# Substitutions in a minibinder against a DUF5085 family protein

The target was a DUF5085 family protein from Lacticaseibacillus.

Target sequence: MIPIGKEQALHYRNVVSRYYQSDLAGLVDCFNEAMATVSAKYTPAGGFFYAIISDIRKTDHMLAQVFIPIVEDAAPDLPEEYRFQSYFQMLDLIAARALGKTKADFQAPLGALINYCADESLTPVTPPFFRTVVLDGKPYTDIYFGVVPDGYGKDMMVPLHSTDE

Starting minibinder: SVKEQLEELLEKIEELEDEVAKKFLKGAVTLLLFYRDDDDDDDDDDDEKIEKLLKSMKKRYEYVKKAEEEGKGGNFFIIFFKNN

Here is the predicted structure of the unmutated complex.
Amino acid sequence: MIPIGKEQALHYRNVVSRYYQSDLAGLVDCFNEAMATVSAKYTPAGGFFYAIISDIRKTDHMLAQVFIPIVEDAAPDLPEEYRFQSYFQMLDLIAARALGKTKADFQAPLGALINYCADESLTPVTPPFFRTVVLDGKPYTDIYFGVVPDGYGKDMMVPLHSTDE
Amino acid sequence: SVKEQLEELLEKIEELEDEVAKKFLKGAVTLLLFYRDDDDDDDDDDDEKIEKLLKSMKKRYEYVKKAEEEGKGGNFFIIFFKNN
């Protein structure tokens, strides 16, 4: 039985991001390219993560968004593919840990998260977000997505975040 | 079928104006498709779970669509930052 993290959060200041089209295996190269570009002019703050925006079943041509937090409060000297957000915050996430980073490794934790939603009358409302965790030299992937109670729409129980603007 | 209904919902979501709502709802619906496609078990429980989730996703879509029609786009109730 895979443990489910409740009320999890992804919270970062000063995040740069960009989109990539790649197969799943190539995301490492995409991340390395983005990190090289960002670190040439800015200071990575750690805690990078990504989202798969496209159909996760099709791992041979995916659309992913890579996120790299930085120390600086602006990033004007990045190529136009890059976006800067002063603040990135997602609350009310559920999470499960995958034992690796392949599609096969994601199957059981994503299944557990979806089963949890059905069992607890929750509705997924975001794409999956992925964060690599290295423990004792082994990579794990924490998989997150946001949920709201079924029928939620009249009651705005999901808190609005402060704007950085 | 459930799969056909999920795919129809994706097409409707693609027509939304709010890019954040579109991105997020698409991502959520494809999670349900992933769960269904990778489940080799023909157990009726799995179909019932997906149908329950699909029903709730349709309600979420309808709330977002109604907000757009009323000129209240961006009232999607998930906590997100927009670029800039």

Every structure and effect reported here rests on computational prediction rather than measurement.

## Candidate 1

L33I, K52E and I78R together were predicted to make the binder far looser than the starting design. The candidate could not be placed reliably on the target. Binder L33 had rested against target R57, and binder K52 had hydrogen-bonded to target A118 and S121. Glutamate cannot donate those bonds, though any of the substitutions could have contributed.

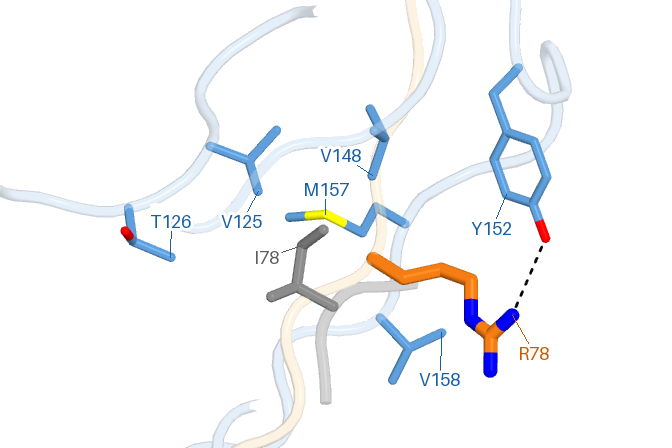
I78R near target T126 and V158, with the old side chain gray, the new one orange and target residues blue. The close-ups each come from a single predicted structure, whose polar contacts are dashed; some don't hold up in repeat predictions, and the text doesn't count them.

## Candidate 2

D38T with M57L was computed to be about equivalent to the starting design, which was retained. Threonine preserved the contact with target Q107, while leucine lay against target T123 instead of P124. Binder K49 lost its salt bridge to target D119 without evident net cost.

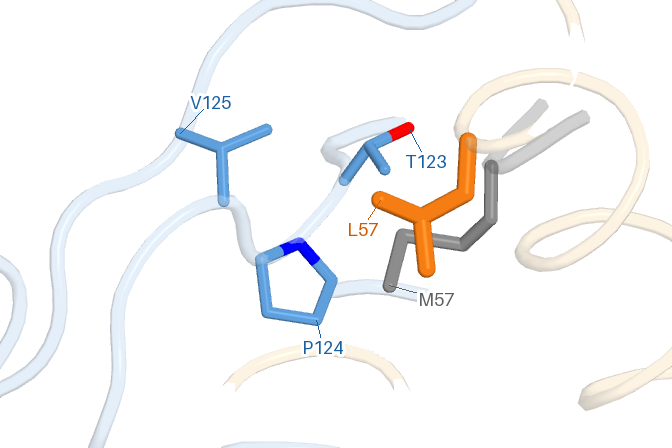
M57L beside target T123, P124 and V125.

## Candidate 3

With D38N, M57H and F77M, binding was expected to be far weaker than the starting design's. No dependable binding arrangement emerged. A polar histidine may have suited target P124 less well than methionine had, but its effect could not be separated from the others.

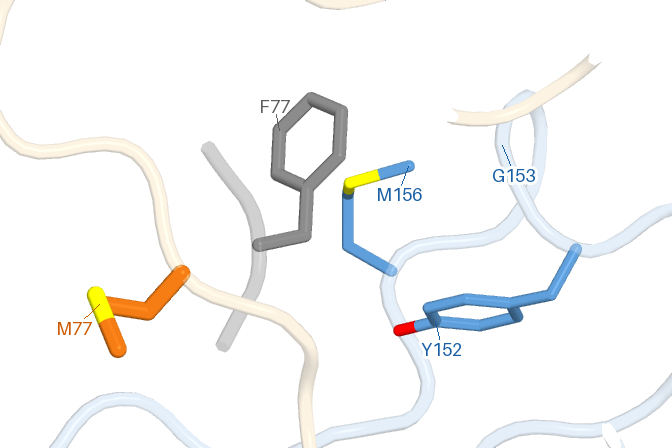
F77M near target Y152, G153 and M156, with the candidate laid onto the earlier pose.

## Candidate 4

Relative to the starting design, K3V, L53F and F81W gave a poorer predicted binder. Binder F53 kept leucine's contacts with target C117 and A118 and also reached I114 and P124. However, binder K49 and K52 lost their bonds to target D119 and S121, respectively, suggesting that the bulkier ring disturbed its neighbors.

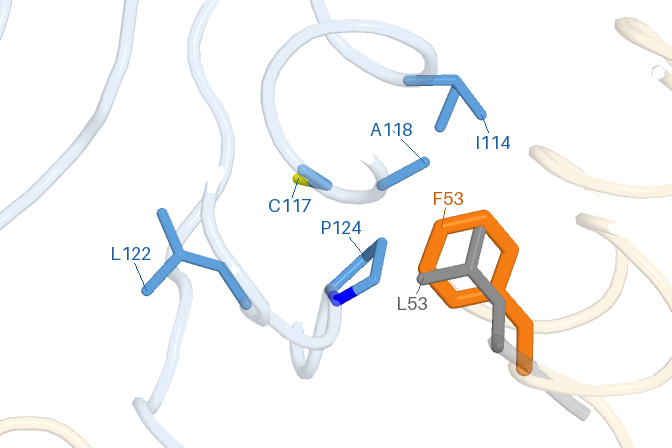
L53F among target I114, C117, A118 and P124.

## Candidate 5

F77E, F80D and F81L were predicted to leave the binder neither tighter nor looser than the starting design, and were not kept. Binder positions 24 and 80 both lost contact with target M90. The three replaced loop phenylalanines apparently contributed little in this arrangement.

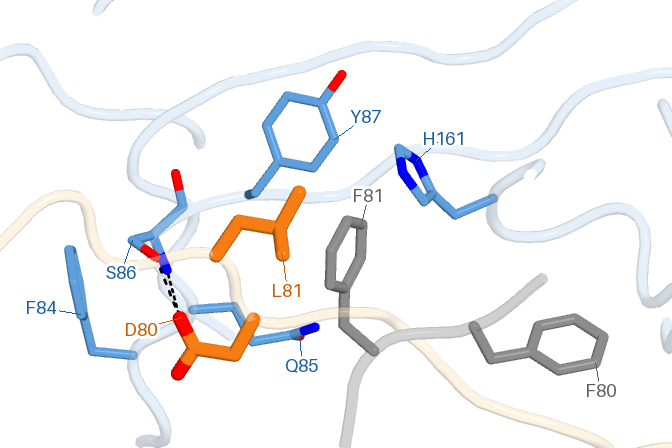
F80D and F81L with target Q85, S86 and Y87, the old binder laid onto the new pose.

## Candidate 6

F24H with I79K was modelled as weaker than the starting design. The binder shifted, and its H24 retained target T126 and P127 but lost M90. Binder position 79, previously grazing target Q89 to L91, now brushed D155 and M156. Neither substitution could be singled out as the cause.

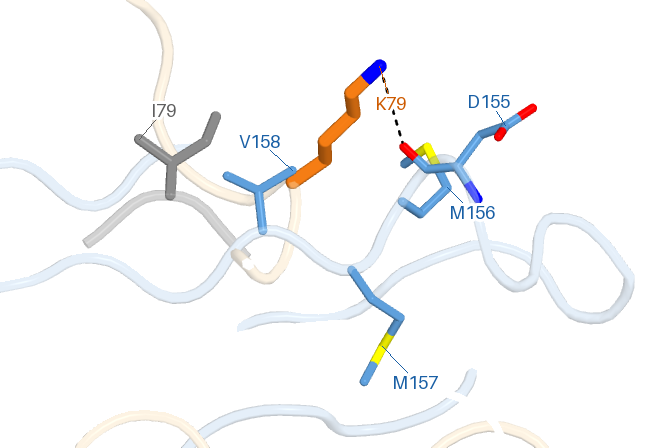
I79K near target D155, M156 and V158, the old binder laid onto the new pose.

## Candidate 7

With F24H, R60Q and F81G, binding was expected to be stronger than the starting design's, making this the best design so far. Glutamine kept arginine's contact with target V125 and its hydrogen bond to the Y152 backbone, while binder Y63 gained packing against Y152. H24 again lost target M90. Because F24H also appeared in candidate 6, the benefit may have come from removing a charge at 60 or loosening the loop with glycine.

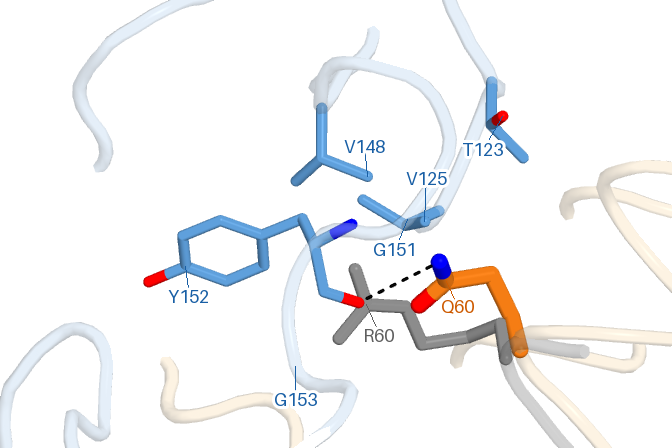
R60Q beside target V125 and Y152.

## Candidate 8

Relative to the best design so far, F34V with D37Q gave a far poorer predicted binder. Binder F34 had nestled among target I56, R57, K103, Q107 and L110, whereas the small valine only skimmed I52 and L110. Neutral Q37 gave up the salt bridge to target R57, and the binder shifted. Either loss could have mattered.

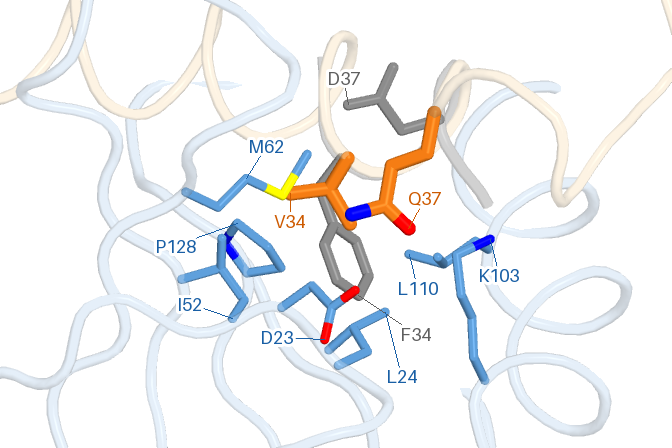
F34V and D37Q near target I52, K103 and L110, the old binder laid onto the new pose.

## Candidate 9

K23R with F77L was predicted to make the binder looser than candidate 7. Arginine retained lysine's contacts with target Y19 and I53 but lost its hydrogen bond to Q65. New packing between binder L77 and target L160 apparently did not compensate.

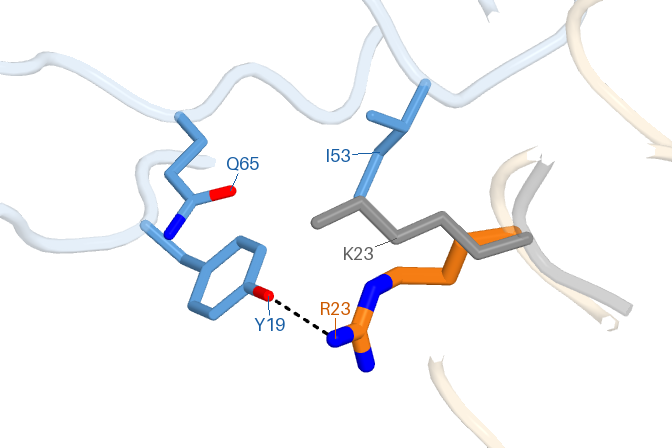
K23R beside target Y19, I53 and Q65.

## Candidate 10

Y63R with I78D, set against the best design so far, was computed to be weaker. The tyrosine had lain along target G151 to K154, and arginine kept only the middle of that stretch while reaching M157. Aspartate lost isoleucine's packing against target H161 and S162. Both substitutions plausibly sacrificed useful nonpolar contact.

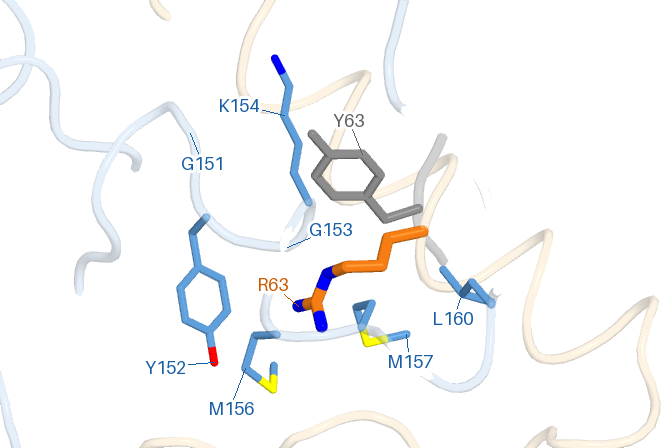
Y63R along target G151 to K154 and M157.

## Candidate 11

With F77Y and N84S, binding was expected to be on par with that of candidate 7, which was retained. Binder position 77, previously without a stable partner, now lay against target V158 to L160 and formed a backbone hydrogen bond with V158. The contacts did not explain why no gain followed.

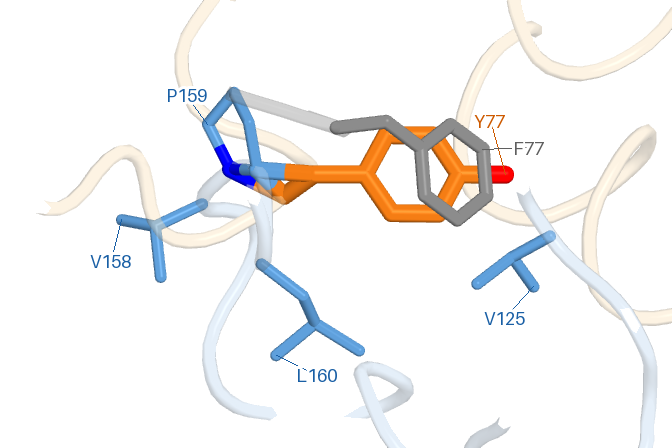
F77Y against target V158, P159 and L160.

## Candidate 12

Relative to the best design so far, A28E, D37T and Y63H produced a far poorer predicted binder, whose placement was uncertain. Binder A28 had fitted against target P124 and V125, a nonpolar surface probably ill suited to a larger, charged glutamate. Threonine also removed the charge that had paired with target R57, so the cause remained ambiguous.

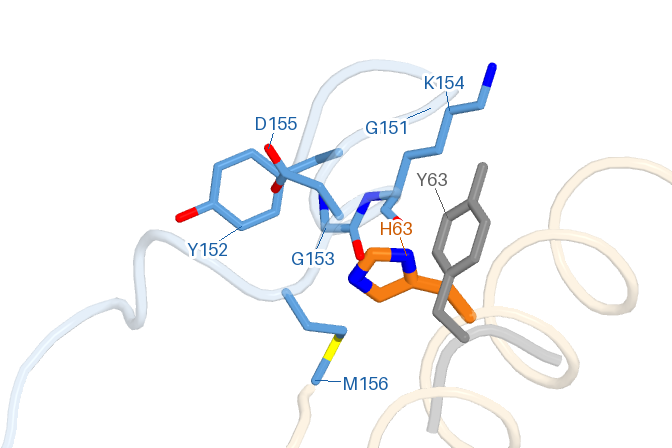
Y63H near target G151 to K154, with the candidate laid onto the earlier pose.

## Candidate 13

K49R, L53Y and N84G were predicted to make the binder far looser than the best design so far. No trustworthy complex was obtained. Binder K49 had hydrogen-bonded to target N115, and binder L53 had met target C117 and A118. As in candidate 4, an aromatic ring at 53 may have been too bulky, although neither candidate isolated it.

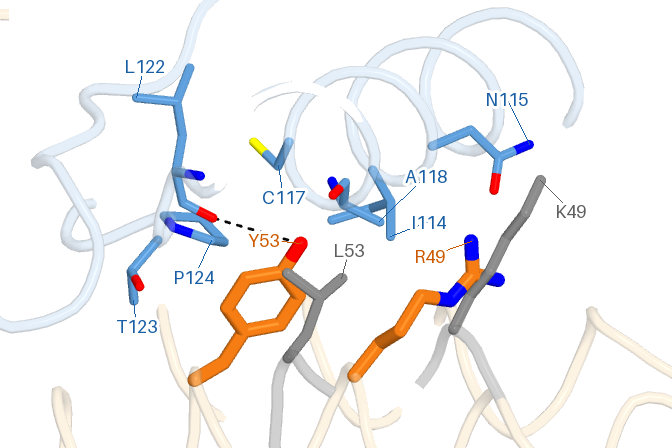
L53Y and K49R near target N115, C117 and A118.

## Candidate 14

S56Q with I79K was modelled as stronger than candidate 7, and both were carried forward. The longer glutamine kept serine's hydrogen bond to target T123, added another to the L122 backbone and reached S121 and D150. The binder shifted, and its K79 formed a salt bridge with target D92 and a backbone hydrogen bond with L91. The same lysine had made neither bond in candidate 6, so its role seemed to depend on context.

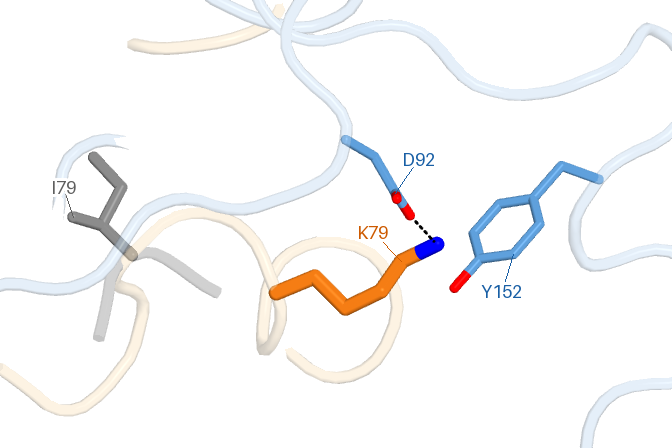
I79K with target D92 and Y152, the old binder laid onto the new pose.

## Candidate 15

Relative to candidate 14, F76L with K82W gave a better predicted binder, which became the best design so far. Binder K82 had lacked a stable partner, whereas tryptophan settled among target I53, F88, M90, P127 and F129 and hydrogen-bonded to Q65. An indole suits such a site, combining a broad nonpolar face with a hydrogen-bond donor. Binder L76 lost target M156 but gained a backbone hydrogen bond to Y152, so it may have shared the credit.

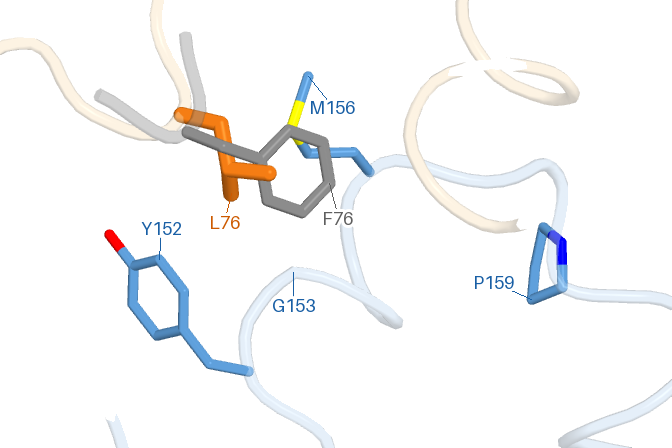
F76L beside target Y152, G153 and M156.

## Candidate 16

Q56L, with the reversions L76F and W82K, was predicted to bind more weakly than candidate 15. The tryptophan's contacts disappeared, and binder L56 still touched target S121, T123 and D150 but could not make glutamine's hydrogen bonds. The reversions alone could have explained the decline, leaving the effect of Q56L unresolved.

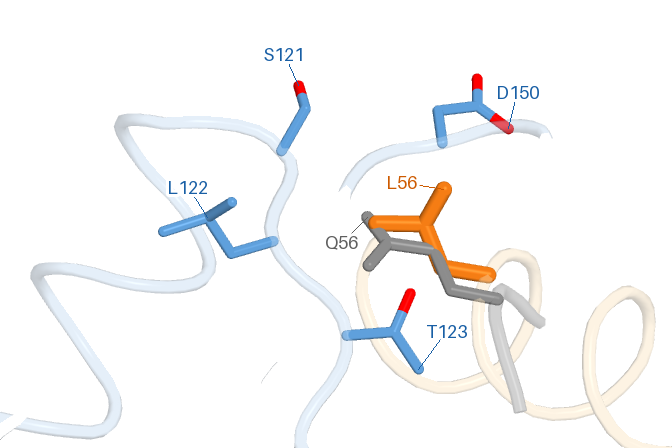
Q56L beside target S121, L122, T123 and D150.

## The final design and what the predictions favored

Candidate 15 was the best overall, with far stronger predicted binding than the starting design and a confidently modelled interface. It carried F24H, S56Q, R60Q, F76L, I79K, F81G and K82W.

Final sequence: SVKEQLEELLEKIEELEDEVAKKHLKGAVTLLLFYRDDDDDDDDDDDEKIEKLLKQMKKQYEYVKKAEEEGKGGNLFIKFGWNN

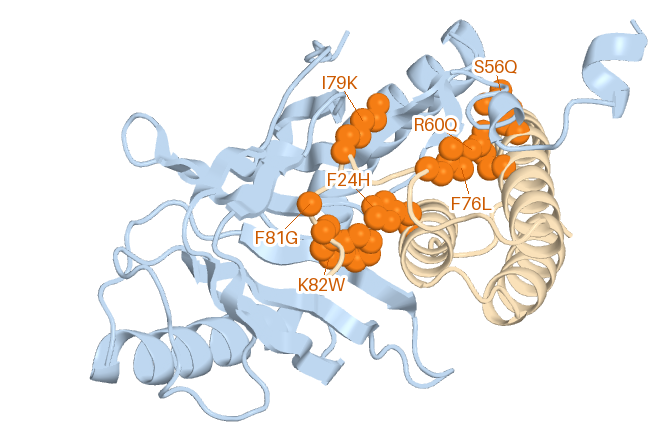
The final complex, with the target pale blue, the binder pale orange and the substituted side chains as orange spheres.

The predictions favored a nonpolar helical core of well-matched sizes: a small binder A28 against target P124 and V125, leucines at 31, 32 and 53, and an aromatic F34 by target F106 and L110. Binder Y35 and Y63 covered the target surfaces around G111 and G153. Beside this core, the best design placed hydrogen-bond donors, K52, Q56 and Q60, against the target backbone at A118, L122 and Y152. In the binder's terminal loop, the predictions favored a positive residue at 79 facing target D92 and a tryptophan at 82 on the nonpolar patch around target F88 and F129.

Disfavored candidates had introduced charge at binder position 28, shrunk 34, neutralized 37, made 52 acidic, placed a ring at 53 or replaced the tyrosine at 63. Because these substitutions always came with others, the predictions support avoiding them only provisionally.